Design review of a minibinder against a Sulfolobaceae DUF2294 family protein

The target was a DUF2294 family protein from Sulfolobaceae: MKLILNAIEELSSSIIEWYGNYVKKIVVGGKSFSDKRENEEVIYLLVLDKVSKISIFSRGEIFLFFYNKLLKSKTIDQFKSKYGSLPKILGIVLSPKELEYEIPLVDYVMKNGYVLFDREVEENG

The starting design was a 63-residue minibinder: NLFSFESEKERARQILLAAGQALMNGGDVDLSEILKKFYSEEEREEAQEEVEAYFKDPDYFDQ

In silico complex, binder last:
Amino acid sequence: MKLILNAIEELSSSIIEWYGNYVKKIVVGGKSFSDKRENEEVIYLLVLDKVSKISIFSRGEIFLFFYNKLLKSKTIDQFKSKYGSLPKILGIVLSPKELEYEIPLVDYVMKNGYVLFDREVEENG
Amino acid sequence: NLFSFESEKERARQILLAAGQALMNGGDVDLSEILKKFYSEEEREEAQEEVEAYFKDPDYFDQ
């Protein structure tokens, strides 16, 4: 169970509500989903359209906007009460094409992570 | 050019390698501190304009 999962779901809902069709995929990795240590870093890979021409720093600021909204929620109050700290979420924001950059951490998360959202609704028949 | 495709690809790679190493060492990862190592204060100030533009209309960057 999972205060961290509740936090991640709330964060994801906020991002999807704000960006709608620009959100292409959300994949979550890290040890917090594979064992009992919910206070370890979660890797949050956000595939967001139209970010290719802004800096990695700007993408970090975009993610932090939603993280800061999460910090105002009841879910975070519960997390702090249990763990004495804020949830540790490493947000990585890439455009769809940049998934092909062969960055080891990104490839690992794409291969081994938990897919929370995938906008591709069409399957090859 | 500091924001060219190749410059940002390499910077992105180095940032994510640094984050991955911190995770493997069992420490907390502070992305804000990592990013400051790769972006000057001037670049970080310019980023505010990009962030605001993206929040207003991501299609602005289609050009």
């Amino acid at each position: 169970m999972k205060l961290i999962l509740n936090a991640i779901e709330e964060l994801s809902s906020s991002i999807i509500e704000w960006y709608g069709n620009y959100v292409k995929k959300i994949v979550v990795g890290g040890k917090s989903f594979s064992d009992k240590r919910e206070n370890e870093e979660v890797i949050y890979l956000l595939v967001l359209d139209k970010v290719s021409k802004i800096s990695i720093f700007s993408r970090g600021e975009i993610f932090l906007f939603f993280y800061n909204k999460l910090l105002k929620s009841k879910t975070i109050d519960q997390f702090k009460s249990k763990y004495g700290s804020l949830p540790k979420i490493l947000g990585i924001v890439l455009s769809p094409k940049e998934l092909e950059y062969e960055i080891p951490l990104v490839d690992y998360v794409m291969k081994n992570g938990y897919v929370l959202f995938d906008r591709e609704v069409e399957e090859n028949g | 050019n500091l924001f060219s495709f190749e410059s940002e690809k390499e910077r992105a790679r180095q940032i994510l390698l640094a984050a991955g190493q911190a995770l493997m060492n069992g420490g907390d990862v502070d992305l804000s501190e990592i990013l400051k190592k790769f972006y000057s204060e001037e670049e970080r100030e310019e980023a505010q304009e990009e962030v605001e533009a993206y929040f207003k209309d991501p299609d602005y960057f289609d050009q």

The site on the target included a stretch from Leu48 to Phe65, the helical residues Trp18 and Tyr19, and Tyr22 in a loop. It also took in Ile43, Leu90, Ile92 and Leu94 on strands and a segment around Tyr101. All structures and outcomes here are predictions, with no experimental measurements behind them.

The first variant made the binder edits Q14N in helix 1 and V51A and F55K in helix 3. The starting design had no reliable placement on the target, so the old contacts were unknown. Against that design, the edits were predicted to give a better binder, which became the current lead. Ala51 rested on target Ser58, while Lys55 lay against target Phe65 and made a backbone hydrogen bond to target Trp18. Asn14 had no lasting contact. Shedding hydrophobic bulk may have let helix 3 settle, but no edit was tested alone.

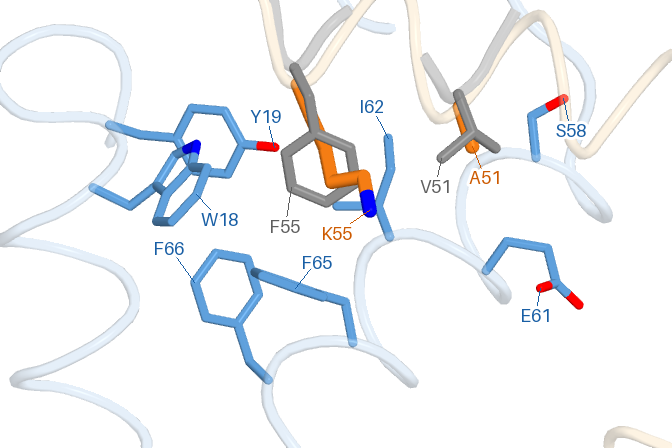
F55K and V51A near target Trp18, Ser58 and Phe65, with old side chains gray, new ones orange and target residues blue. Only one of the repeated predictions is pictured each time, with dashes for its possible hydrogen bonds; a bond that most other predictions lack is treated as absent in the text.

G26E and Y39G changed two binder loop residues. Gly26 had grazed target Lys31, and Tyr39 had packed against target Ser55 and Phe57. Following these edits, predicted binding was reduced, and the lead stood. The variant could not be placed reliably. Glycine removes the aromatic ring and loosens the backbone, a plausible cost, though Glu26 may have contributed.

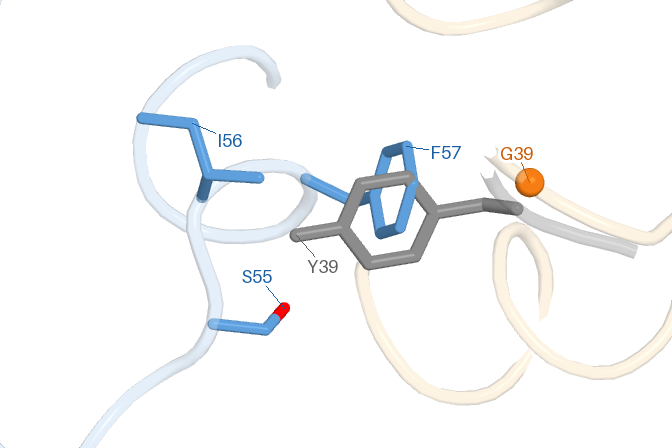
Y39G beside target Ser55, Ile56 and Phe57.

The next variant combined F5I, K9V and V29R. In binder helix 1, Phe5 and Lys9 had both touched target Tyr101, while Val29, in a loop, had met target Leu90 and made a backbone hydrogen bond to target Glu41. The edits appeared to impair modelled binding and were dropped. No dependable pose emerged. Shorter branched residues may have covered the tyrosine poorly, and a charged arginine is an unlikely partner for leucine.

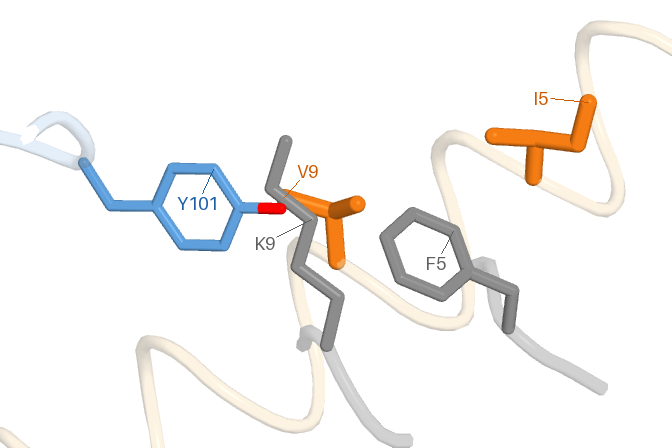
F5I and K9V near target Tyr101, with the variant laid onto the earlier design's pose.

E50M and F61D came next. Glu50 in binder helix 3 had touched target Ile54 and hydrogen-bonded to target Ser58 and the Ser55 backbone; binder loop residue Phe61 had covered target Lys53 and Ile54. Checked in silico, the pair looked like a wash and was not kept. Met50 retained only the Ile54 contact and Asp61 only Lys53, and binder Asp62 stopped packing against target Lys50. The contacts did not explain why these losses cost so little.

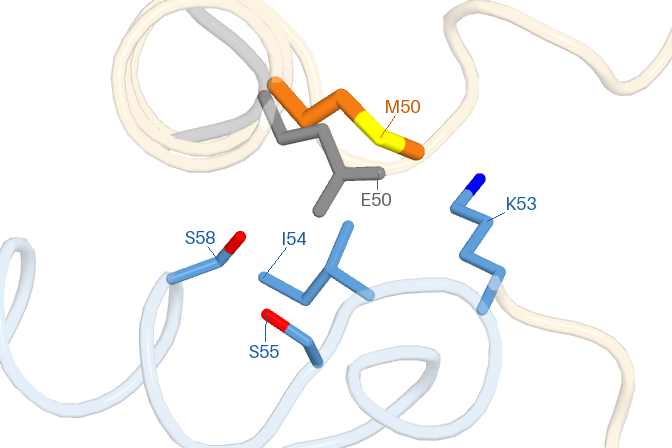
E50M among target Lys53, Ile54, Ser55 and Ser58.

E50F replaced the same glutamate, and A51V restored the starting valine where the binder's alanine had met target Ser58. The pair was notable for weakening predicted binding, and the lead was unchanged. The variant's position on the target was uncertain. Since flexible methionine had been tolerated at position 50, crowding by the rigid ring or the branched valine seemed likelier than lost hydrogen bonds alone.

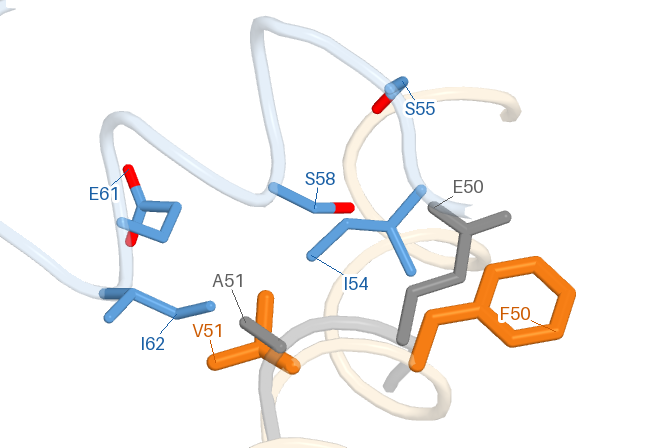
E50F and A51V near target Ile54, Ser58 and Ile62.

A47I and P58F altered binder helix 3 and the loop after it. Ala47 had sat against target Phe57 and Ser58, with a backbone hydrogen bond to the serine, and Pro58 against target Tyr19 and Tyr22. Predicted affinity went sharply down, and both edits were discarded. No trustworthy complex resulted. Isoleucine may have been too large for so close an approach, or losing proline may have unsettled the loop.

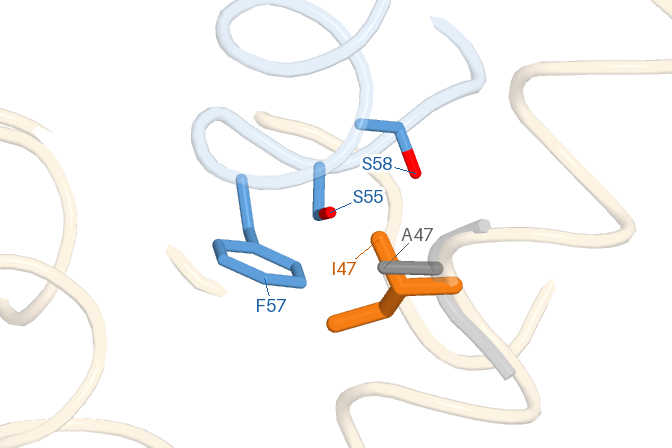
A47I beside target Ser55, Phe57 and Ser58.

V29I added a carbon to the binder residue on target Leu90, and Y39F took the hydroxyl from the ring lying on target Ser55 and Phe57. Against the current lead, they were predicted to leave a poorer binder and were set aside. With no reliable pose, the cause stayed open: space at position 29 may have been tight, or the hydroxyl useful.

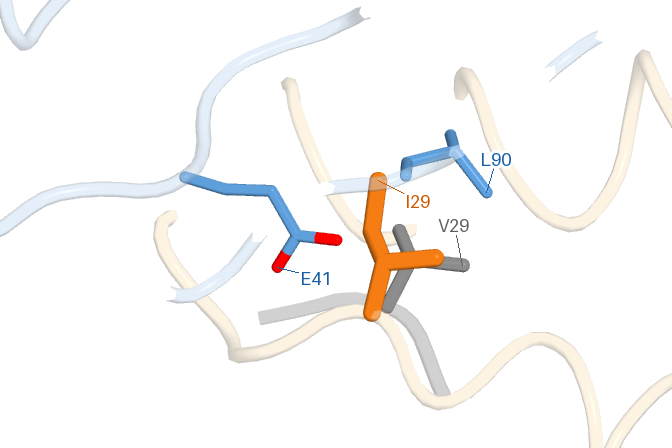
V29I near target Glu41 and Leu90.

F5A and E8R in binder helix 1 came with R44K in helix 3. The old residues had touched target Tyr101, Ser55 and Phe57, respectively. Following the edits, computed binding was reduced, so the lead held. New contacts could not be assigned with confidence. As with F5I, the binder lost an aromatic ring, but the charge reversal at position 8 was an equally plausible cause.

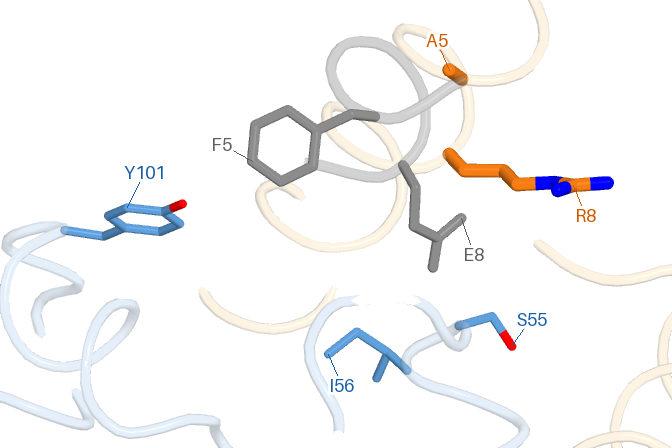
F5A and E8R near target Ser55, Ile56 and Tyr101.

I15V, made alone, shortened a binder helix 1 residue that had packed against target Ile56. It appeared to improve modelled binding and was carried forward. Val15 kept that contact, and binder Tyr39 now reached Ile56 too. The smaller side chain probably let its neighbours fit around the target's isoleucine.

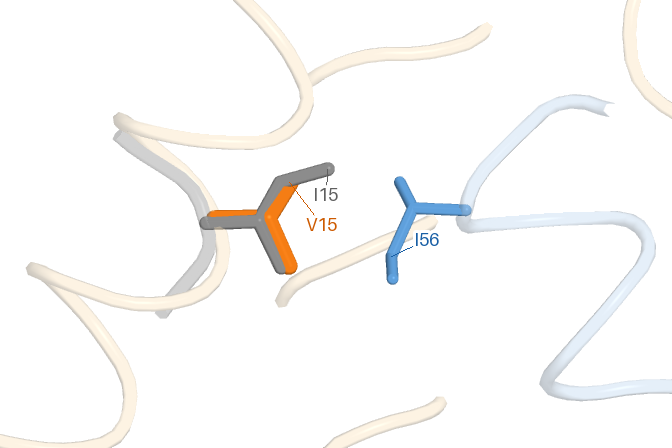
I15V against target Ile56.

A12M and Y54F followed. Ala12 in binder helix 1 had touched target Ile56. Tyr54 in helix 3 had sat among target Tyr19, Leu48, Lys50, Val51, Ile54 and Ile62, hydrogen-bonding to the target's Asp49 backbone. In silico the pair looked like an upgrade, and it became the current lead. Met12 reached target Leu94, Glu98, Tyr101 and Ile103, while Phe54 kept the pocket without the hydrogen bond. Binder Ala51 gained target Ile62, and binder Val15 eased off target Ile56. Methionine's reach and a less polar ring in a largely hydrophobic pocket could both have helped.

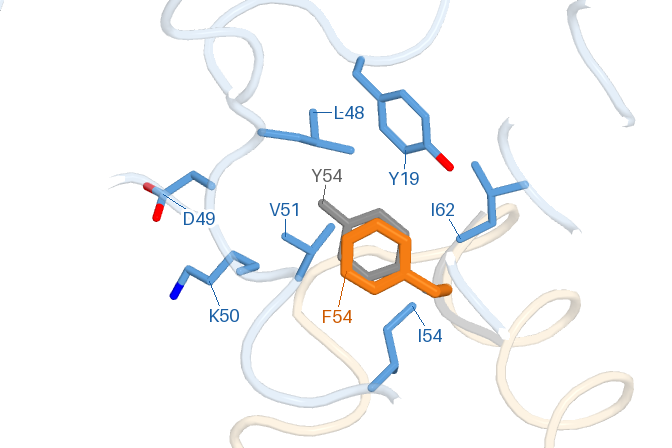
Y54F among target Tyr19, Leu48, Asp49, Lys50, Val51, Ile54 and Ile62.

E8V and D28N removed two binder acids. Glu8 had touched target Ser55 and hydrogen-bonded to the target's Ile56 backbone; Asp28, in a loop, had formed a salt bridge with target Lys88, close to the like charge of target Glu41. The variant was notable for a large predicted loss of binding and was rejected. Val8 made no steady contact, and Asn28 held Lys88 with a hydrogen bond instead. New packing elsewhere, including binder Val15 and Leu16 on target Ile56, apparently could not replace the acids' interactions.

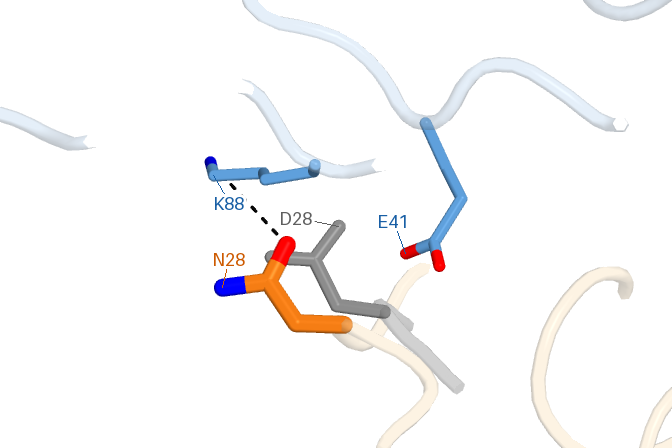
D28N near target Glu41 and Lys88.

Another variant carried E8M, V15S and D62E. In the lead, binder Glu8 bonded to the target backbone, Val15 only brushed target Ile56, and loop residue Asp62 paired with target Lys50. Predicted affinity fell steeply, and nothing was kept. Met8 still touched target Ser55 but lacked the hydrogen bond, Ser15 remained marginal, and Glu62 preserved the salt bridge. Losing Glu8 was the feature shared with the previous variant, which made it the likeliest cause without isolating it.

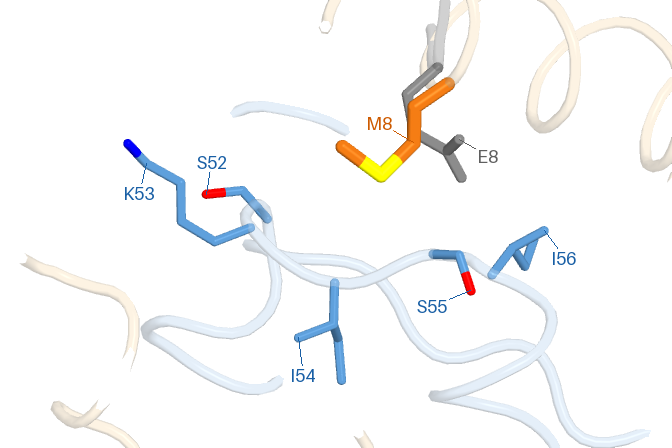
E8M beside the target stretch from Ser52 to Ile56.

Y39R, R44F and E50R all faced one target segment. Binder Tyr39 had covered target Ser55, Ile56 and Phe57, Arg44 had leaned on that same Phe57, and Glu50 had hydrogen-bonded to target Ser55 and Ser58. Against the current lead, the edits were predicted to leave a far poorer binder and were dropped. Arg39 kept only Phe57, Phe44 moved to target Glu61, and Arg50 bonded to the target's Lys53 backbone. Binder Ala47 also lost its packing on target Ser58, suggesting that the fit along this segment had loosened.

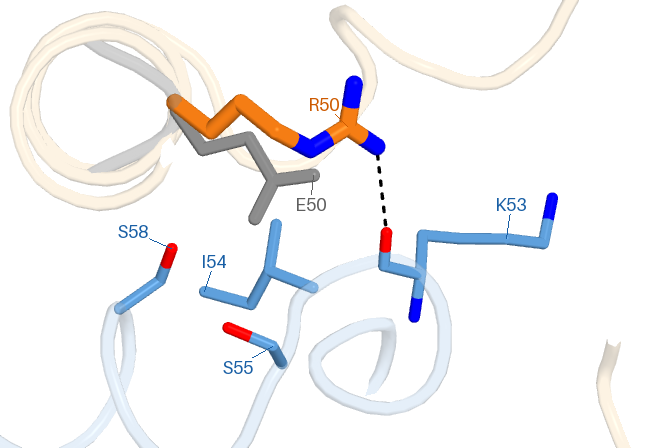
E50R near target Lys53, Ile54, Ser55 and Ser58.

N1S, S7G and D59E were tried together. Binder Asn1 at the terminus and Ser7 in helix 1 had no steady target contact, whereas loop residue Asp59 had packed and hydrogen-bonded with target Tyr22 and formed a salt bridge with target Lys50. Following the edits, predicted binding was enhanced, and all three were kept. Glu59 made the same contacts, and Ser1 and Gly7 stayed unengaged. Binder Leu23 gained packing on target Leu90, as did binder Asp62 on Lys50, and binder Tyr39 traded packing on target Ile56 for a hydrogen bond to its backbone. The longer acid may have allowed some resettling, but the contacts gave no clear explanation.

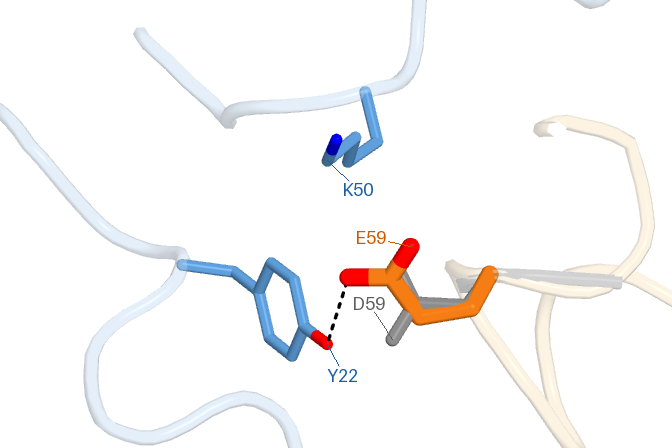
D59E beside target Tyr22 and Lys50.

F54Y, alone, returned the hydroxyl to the binder ring in the pocket around target Tyr19, Leu48 and Ile62. It appeared to impair computed binding, so phenylalanine stayed. Tyr54 kept the packing and regained its bond to the target's Asp49 backbone. Binder Arg13 picked up target Ile103, but binder Glu8 lost its bond to target Ile56. Burying the hydroxyl may have cost more than its hydrogen bond repaid, or shifted the binder.

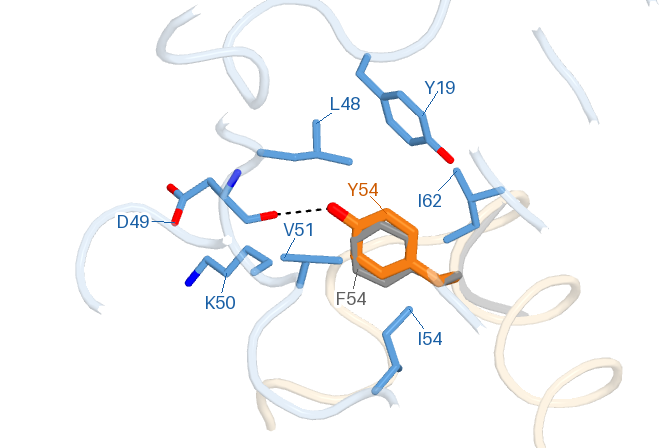
F54Y among target Tyr19, Leu48, Asp49 and Ile62.

L16G and L23F in binder helix 1 came with K36N in helix 2. Leu16 had touched target Ile92 and Ile103, Leu23 had met target Ile43, Leu90 and Leu105, and Lys36 had skimmed target Phe57. Checked in silico, the variant looked like a downgrade and was not kept. Gly16 scarcely reached Ile103, Phe23 exchanged Leu90 for target Lys31 and Tyr108, and Asn36 stayed peripheral. Binder Asp28 and Asp62 lost packing on their target lysines. Glycine probably cost hydrophobic contact and helix stability, though the larger ring may also have hurt.

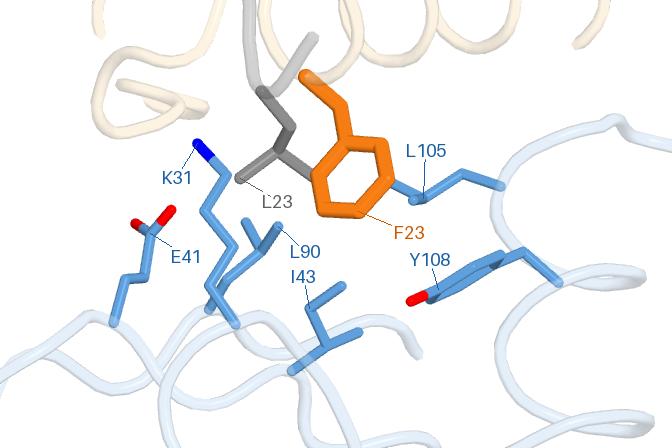
L23F near target Lys31, Ile43, Leu90, Leu105 and Tyr108.

The best design overall, predicted to bind far better than the start, carried N1S, S7G, A12M, Q14N, I15V, V51A, Y54F, F55K and D59E: SLFSFEGEKERMRNVLLAAGQALMNGGDVDLSEILKKFYSEEEREEAQEEAEAFKKDPEYFDQ

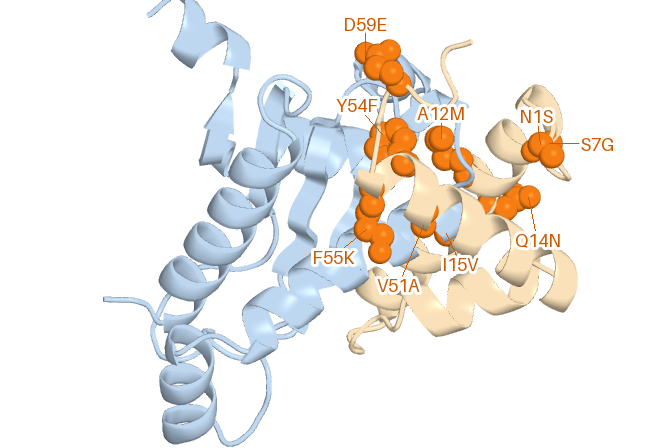
The whole final complex, with the target pale blue, the binder pale orange and side chains that differ from the start as orange spheres.

The predictions favored a binder that fitted closely around target residues Ile54 to Ser58. On the binder, that meant Glu8 and Tyr39 hydrogen-bonding to the target backbone, alanines at 47 and 51, and valine over isoleucine at 15. Hydrophobic contact came from phenylalanine rather than tyrosine at 54, a long methionine at 12, and aliphatic residues at 16, 23 and 29 against the target's strands. Acids at binder positions 28, 59 and 62 complemented target Lys88 and Lys50.

The predictions disfavored variants that removed binder Glu8 or Tyr39, added bulk at 47 or 51, or stripped the side chain from 16. Position 50 tolerated methionine, while variants with phenylalanine or arginine there fared worse. Only the preferences at 15 and 54 rested on single edits; the rest were inferred from contacts and grouped edits.